Interviewer: The starting design is a nanobody against a Spirochaetales transcriptional regulator with an XRE-family HTH domain.

The target sequence, possibly one domain of the protein, is: MQDLEIRNRVAENIRSIRKSKKLTQFQLAEKANLSEGTIKSIELAHSYPEEKTLSQITDALEIDVVKLFMPASDSFKENKENAAKLKSAIASDVRNYVNEVLKEFE

The nanobody begins as: QVQLVESGGGLVQPGGSLRLSCAASGFTLSDFLMIWVRQAPGKGPEWIAYIIDDLIEYRDDSTKGRFTISRDNAKNTLYLQMTSLKPEDTALYYCARAEFSYPLTLYRGPGTQVTVSS

Predicted complex (target, then binder):
Amino acid sequence: MQDLEIRNRVAENIRSIRKSKKLTQFQLAEKANLSEGTIKSIELAHSYPEEKTLSQITDALEIDVVKLFMPASDSFKENKENAAKLKSAIASDVRNYVNEVLKEFE
Amino acid sequence: QVQLVESGGGLVQPGGSLRLSCAASGFTLSDFLMIWVRQAPGKGPEWIAYIIDDLIEYRDDSTKGRFTISRDNAKNTLYLQMTSLKPEDTALYYCARAEFSYPLTLYRGPGTQVTVSS
């Protein structure tokens, strides 16, 4: 499900985490080896980062990629029925990611 | 440098309890998906529980009722509290961190042995 809601969530999470790390958009772009325009476009939800771009951003922010898809803690409380569906979908995606990661366990 | 070091394993009788610790260094533990994984002799690895932000998941109901994952961000340490231990819980226990890089990478410690035997 790649809709506007997911893109907006990634954009908001990148912006929020960047600010918490005390980085400007230019500084994040520099650390990630991306253009400042790329970071601006992603944070405005005007574009959605491809897999490699996601990896560059998360490496620069020093966070797990999963953090970019996590809703804000309060979002689970705003719409009870949709929050339950969202929690279930997030848990399913994270479980799939864990299974993929475990293939590298050896 | 990312390092994970598990501790707290040992020999325990059935029904006993253990608390495993995973000391993390080189990264902020709360910024990553953290996973407890165990591997019994002759079997493949099995994730037990994971934690990311406020989301906690356990592999199945049998572990959910007996095991509790938690973390202490001030100590940069992950925990697995195990209760009602059974012989089938005997395994080498690891904490692991995924690295979403190109390609996907996994970090883990050397593991801590848990042996449940009468």

How does it sit?

Designer: All structures and binding effects here are computed predictions, with no laboratory measurement behind them. Numbering runs sequentially along each chain, without an antibody scheme.

The binder's L33, I35, V37, W47, Y50, L104 and L106 cover a hydrophobic helical face formed by target V94, Y97, V98, V101 and L102, while framework residues surround target F105. CDR1 lies along the target's E62 to D64 loop. Binder D31, D53 and E57 form salt bridges with target K21, K67 and R95, respectively.

Interviewer: What does the swap I35->M do in the binder's CDR1?

Designer: I35->M is predicted to bind worse than the start. Isoleucine rests against target V98, and the methionine candidate has no reliable pose. A compact, branched side chain may suit that spot better than a long, flexible one.

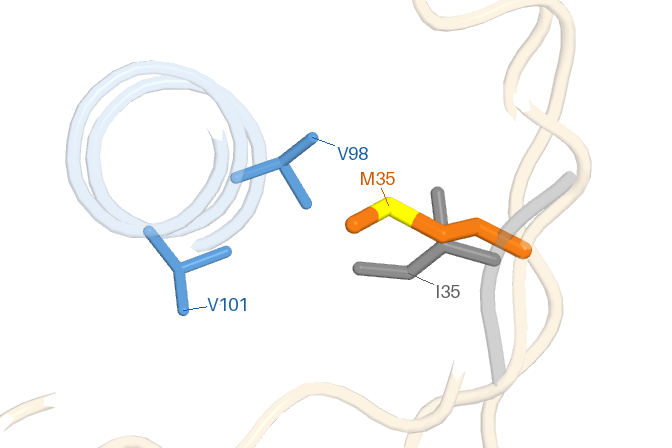
I35->M is shown near target V98 and V101, with the old side chain gray, the new one orange and target residues blue. Dashes in these pictures mark polar contacts in a single prediction; a bond that most other predictions lack is treated as absent in the text.

Interviewer: What about Y50->W with I52->F in CDR2?

Designer: The pair is inferior by the score. Binder Y50 hydrogen-bonds to the backbone of target A91 and touches V94 and V98, while binder I52 meets target V66, K67 and M70. Larger rings might crowd these sites, but their placement is uncertain and neither swap can be blamed alone.

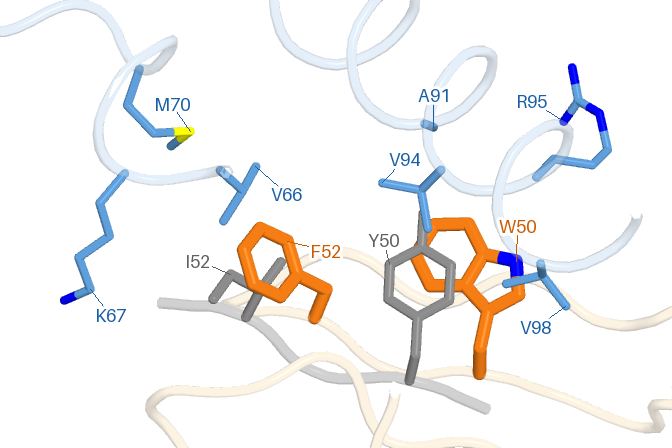
Y50->W and I52->F appear with target V66, K67, M70, A91, V94 and V98.

Interviewer: And L55->P with L106->G?

Designer: That candidate is predicted to bind worse, so the start remains the running best. Binder L55 only grazes the target, whereas L106 lies against target V101, E104 and F105. Glycine removes that side chain and proline restricts the backbone. Either could hurt, and no dependable pose emerges.

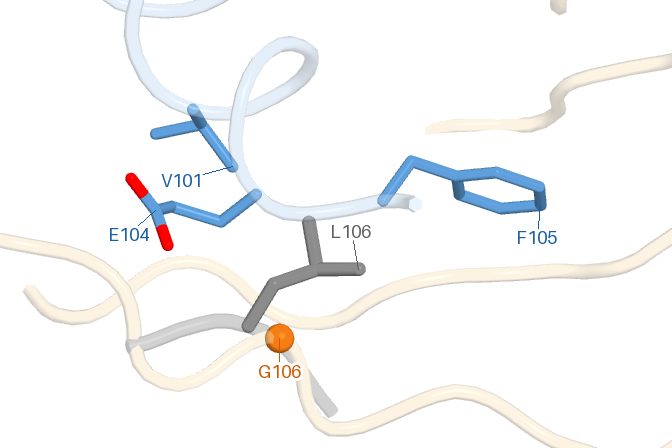
L106->G is laid onto the earlier design's pose beside target V101, E104 and F105.

Interviewer: How does F100->Y fare in CDR3?

Designer: F100->Y is superior by the score and gives a new running best. Both rings sit against target L54, S55 and V65, with the same backbone hydrogen bond to S55. Tyrosine adds a hydroxyl, but these unchanged contacts don't explain the gain.

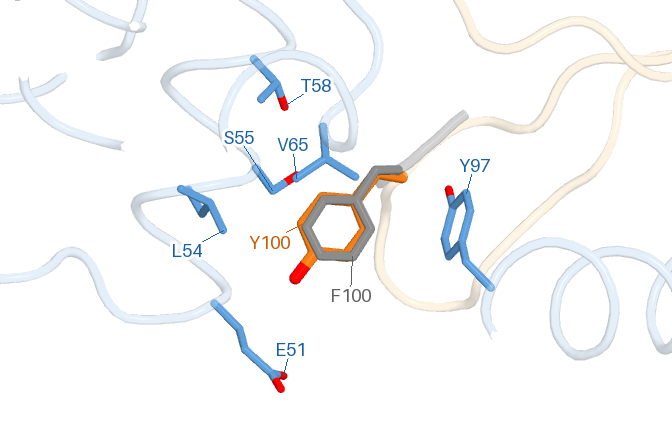
F100->Y is drawn among target E51, L54, S55, T58, V65 and Y97.

Interviewer: What happens with L55->Y?

Designer: Predicted binding is worse. In the running best, binder L55 nestles against target M70, I90 and A91. Tyrosine keeps M70 and reaches target F76, but leaves I90 and A91. Binder S30 and D31 gain polar contacts with target K67, apparently too little to offset losing the helix.

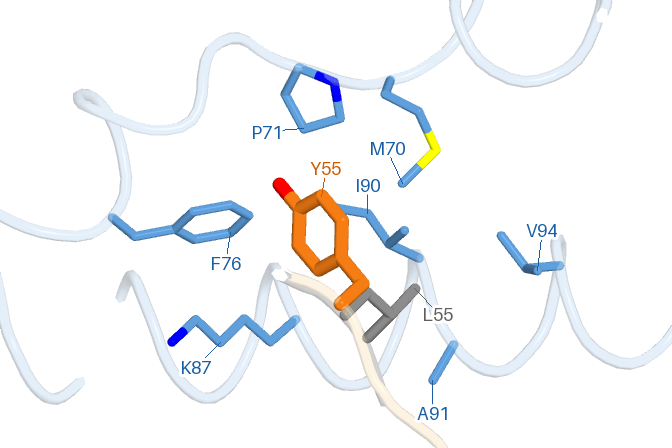
L55->Y is shown with target M70, F76, I90 and A91.

Interviewer: And D31->I in CDR1?

Designer: D31->I is predicted to bind far worse. The aspartate pairs with target K21, touches I63 and shares a backbone-to-backbone hydrogen bond with D64. The candidate cannot be placed confidently, plausibly because isoleucine offers the lysine no opposite charge.

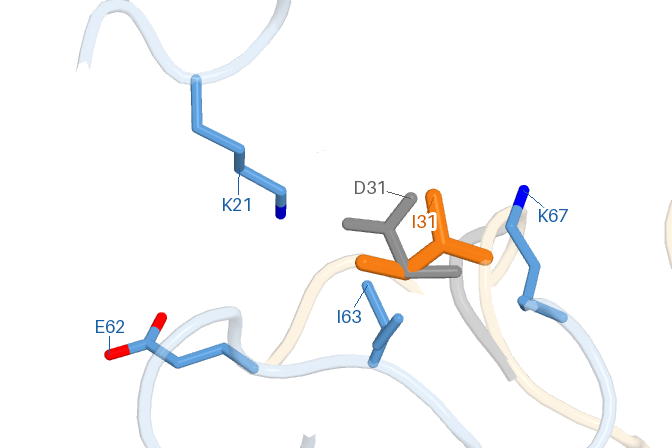
D31->I is overlaid on the earlier design's pose near target K21, E62, I63 and K67.

Interviewer: What comes of D53->Q?

Designer: It is inferior by the score. Binder D53 lies against target K67 and forms a salt bridge with it. Glutamine is longer and neutral, so the missing charge is a likely cause, though the new pose is unresolved.

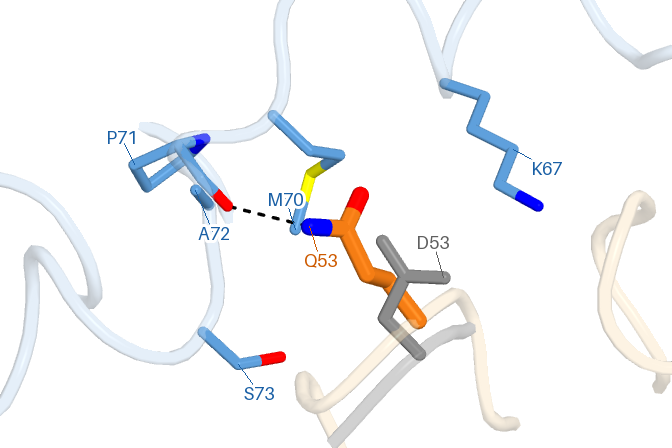
D53->Q appears beside target K67, M70, P71, A72 and S73.

Interviewer: How about Y50->F?

Designer: Y50->F is about level by the score, and the running best keeps tyrosine. Phenylalanine loses the hydrogen bond to target A91, retains V94 and V98, and adds R95. Binder L55 also gains contact with target K87, and binder Y58 a backbone hydrogen bond to target R95. The hydroxyl seems dispensable, perhaps because these contacts compensate.

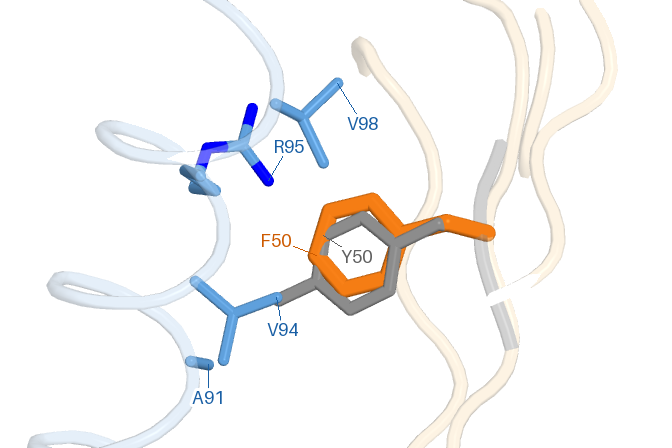
Y50->F is drawn with target A91, V94, R95 and V98.

Interviewer: What does L55->I give?

Designer: It gives a candidate predicted to bind worse. Leucine's contacts with target M70, I90 and A91 give way to an uncertain pose. Isoleucine is equally large but branches nearer the backbone, suggesting, as tyrosine does, that shape matters here beyond hydrophobicity.

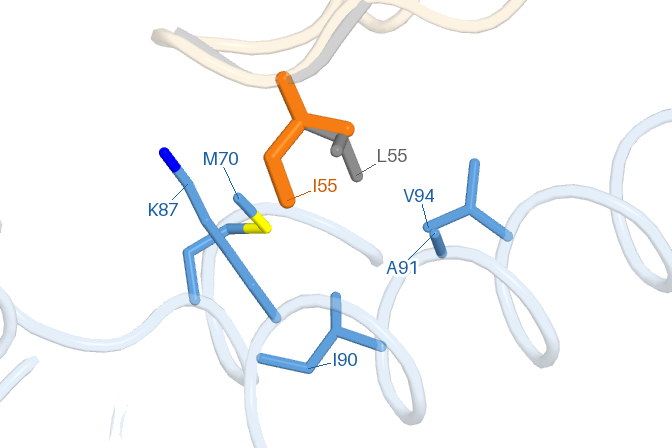
L55->I is shown among target M70, K87, I90, A91 and V94.

Interviewer: And L104->P in CDR3?

Designer: By the score, L104->P is far inferior. Leucine leans on target E100 and V101, and the proline candidate finds no convincing placement. Proline has less reach and no backbone NH, so it may both remove packing and distort the loop.

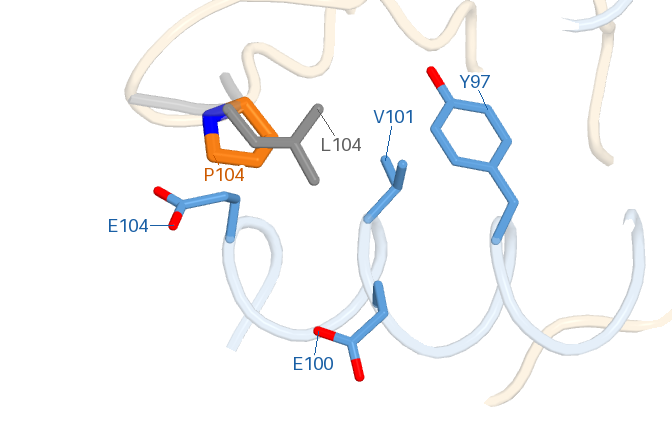
L104->P appears with target Y97, E100, V101 and E104.

Interviewer: What if D31->I comes with Y100->L?

Designer: Together they are predicted to bind worse. They remove the charge facing target K21 and the ring against target L54, S55 and V65. The drop is smaller than for D31->I alone, but there is no trustworthy pose to explain why.

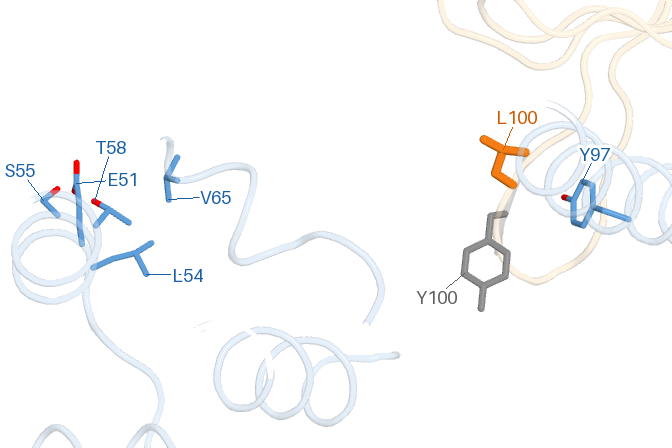
Y100->L is drawn near target E51, L54, S55, V65 and Y97.

Interviewer: How does D31->R compare?

Designer: It is far inferior to the running best by the score. Arginine puts a positive charge where aspartate pairs with target K21, and the pose becomes unreliable. Repulsion may contribute, but neutral isoleucine also does far worse, so losing the aspartate is the simpler explanation.

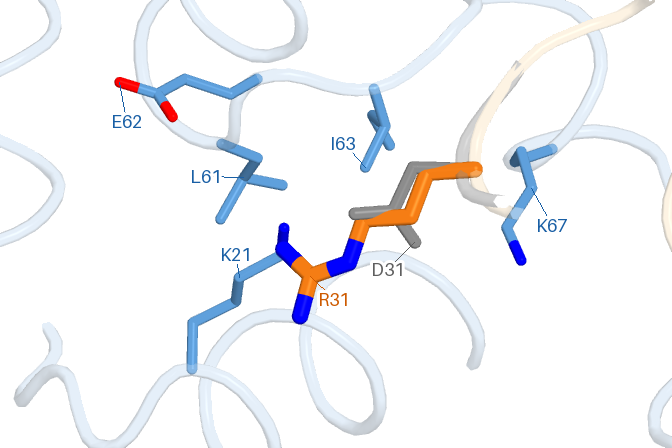
D31->R is laid onto the earlier design's pose by target K21, L61, E62, I63 and K67.

Interviewer: What about F32->N with Y100->F?

Designer: This candidate is predicted to bind worse. Binder F32 covers target E62, I63 and D64, which a small, polar asparagine probably does less well, though no clear pose shows it. Y100->F also undoes the earlier gain, so the cost of F32->N itself is unknown.

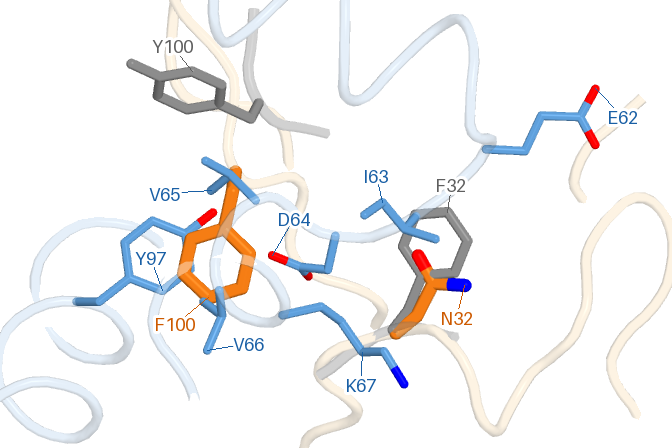
Y100->F and F32->N are overlaid on the earlier design's pose with target E62 through K67 and Y97.

Interviewer: And Y102->P in CDR3?

Designer: Y102->P is predicted to bind better, and it joins Y100 in the running best. Tyrosine touches and hydrogen-bonds to target E51, while proline keeps only the touch. The contacts don't account for the gain, although proline might stiffen the loop in a useful shape.

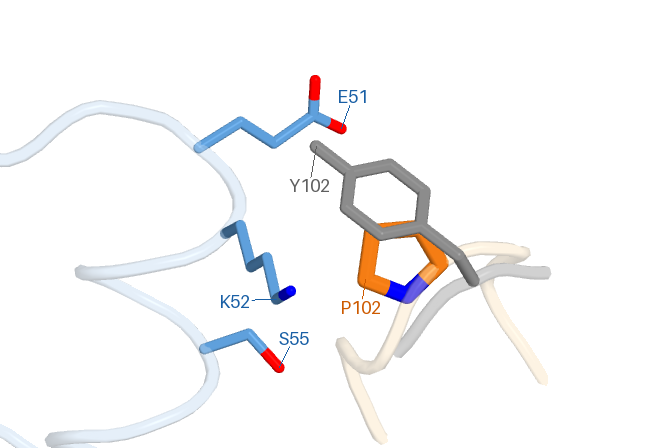
Y102->P is shown beside target E51, K52 and S55.

Interviewer: What do E99->K and P103->R do together?

Designer: They are superior by the score, and both enter the running best. Binder E99 sits near the similarly negative target D59. Lysine makes a salt bridge there instead, plus a backbone hydrogen bond to target Y97. Binder position 103 has no consistent contact before or after.

Elsewhere, binder S30 gains a backbone hydrogen bond to target K67, and binder I52 and D53 gain packing against target V66 and M70, respectively. Binder L33 loses its backbone hydrogen bond to target D64, and binder Y100 loses contacts it has by now with target E51. The charge reversal is an appealing explanation, but no candidate separates the swaps.

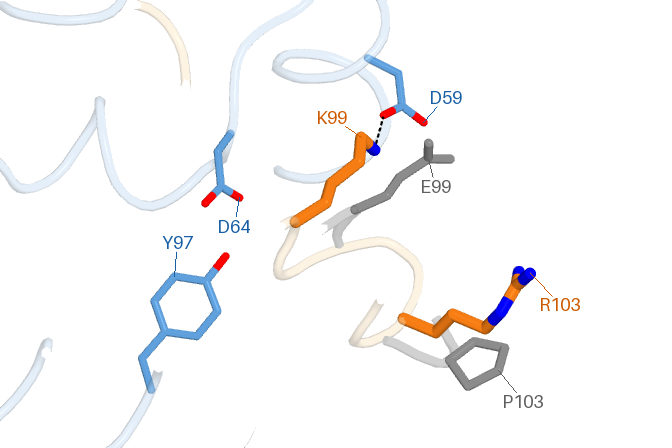
E99->K and P103->R appear with target D59, D64 and Y97.

Interviewer: How does E57->G fare in CDR2?

Designer: It is predicted to bind worse. Glutamate touches target A91 and pairs with R95, while glycine makes no lasting contact. Hydrogen bonds from binder Y50 to target A91 and binder K99 to target Y97 also disappear. New packing, of binder K99 against target D64 and binder L104 against target E104, apparently fails to compensate.

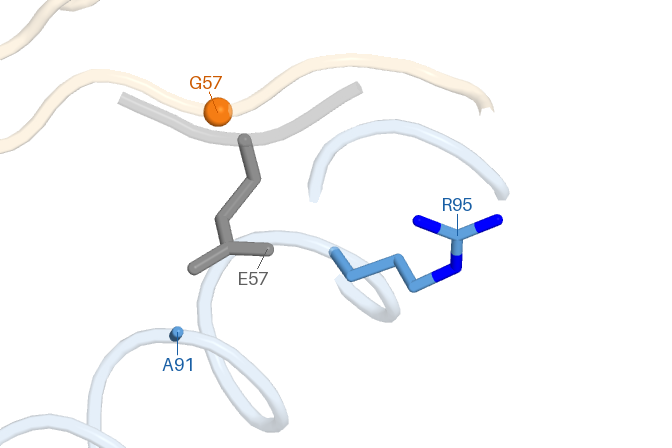
E57->G is drawn beside target A91 and R95.

Interviewer: And L55->Y combined with E57->G?

Designer: The combination is inferior by the score. Binder L55 now contacts target M70, K87, I90, A91 and V94. Tyrosine keeps only M70 and I90, adding a hydrogen bond to the backbone of target P71. The salt bridge to target R95 goes, as do the same binder Y50 and K99 hydrogen bonds and binder L33's contact with target V98. The new bond seems insufficient to cover those losses.

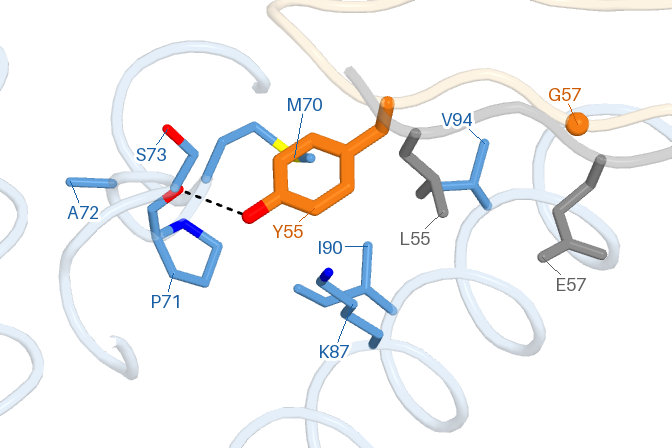
L55->Y and E57->G are shown with target M70, P71, K87, I90 and V94.

Interviewer: What about T105->F in CDR3?

Designer: T105->F is predicted to bind worse. Threonine just brushes target V101, and phenylalanine finds no stable partner. Binder L33 regains its backbone hydrogen bond to target D64 but leaves V98, and binder L104 gains target E104. Binder S30 loses its bond to target K67, and binder A98 its contact with target Y97. The cost may therefore be indirect, through a shifted interface.

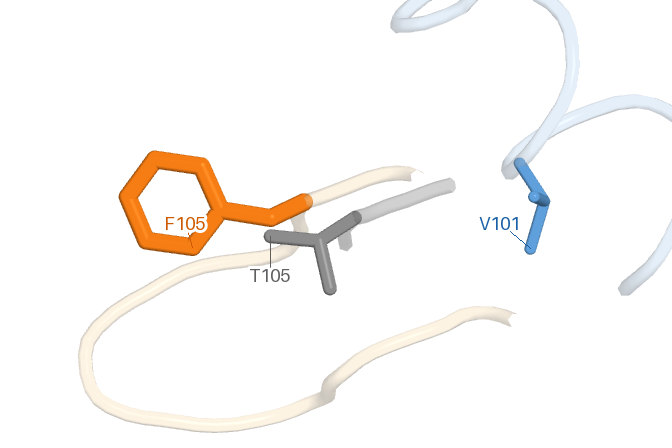
T105->F appears near target V101.

Interviewer: Which design is best overall?

Designer: It is the one carrying F100->Y, Y102->P, E99->K and P103->R. It is predicted to bind far better than the start, with moderate confidence in the modelled interface.

Its sequence is: QVQLVESGGGLVQPGGSLRLSCAASGFTLSDFLMIWVRQAPGKGPEWIAYIIDDLIEYRDDSTKGRFTISRDNAKNTLYLQMTSLKPEDTALYYCARAKYSPRLTLYRGPGTQVTVSS

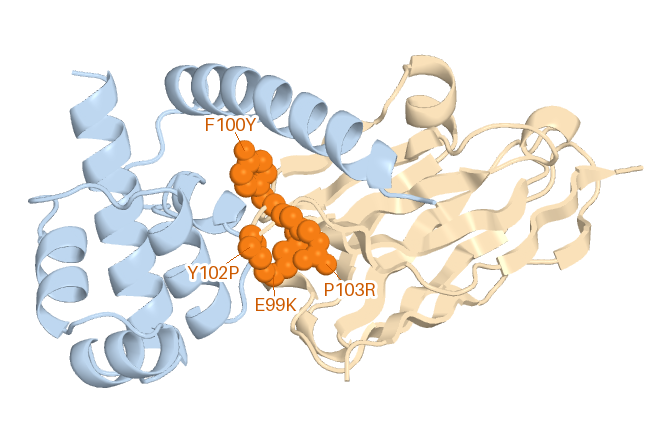
The whole final complex shows the target in pale blue and the binder in pale orange, with side chains that differ from the start as orange spheres.

Interviewer: So what does this target want from a binder?

Designer: The predictions favor hydrophobic cover for the target's V94 to F105 stretch, supplied by binder L33, I35, V37, P45, W47, L104 and L106. Binder position 50 takes tyrosine or phenylalanine, while leucine is preferred at 55. Tyrosine is favored at binder 100, where it ends up against target V65 and Y97, and proline at binder 102.

Around that core, they favor complementary charges: binder D31 for target K21, D53 for K67 and E57 for R95. Binder K99 probably suits target D59, though its gain is seen only alongside R103.

They argue most strongly against replacing binder D31 or putting proline at 104. They also disfavor removing the acids at 53 and 57, enlarging 50 and 52 together, and placing methionine at 35 or phenylalanine at 105.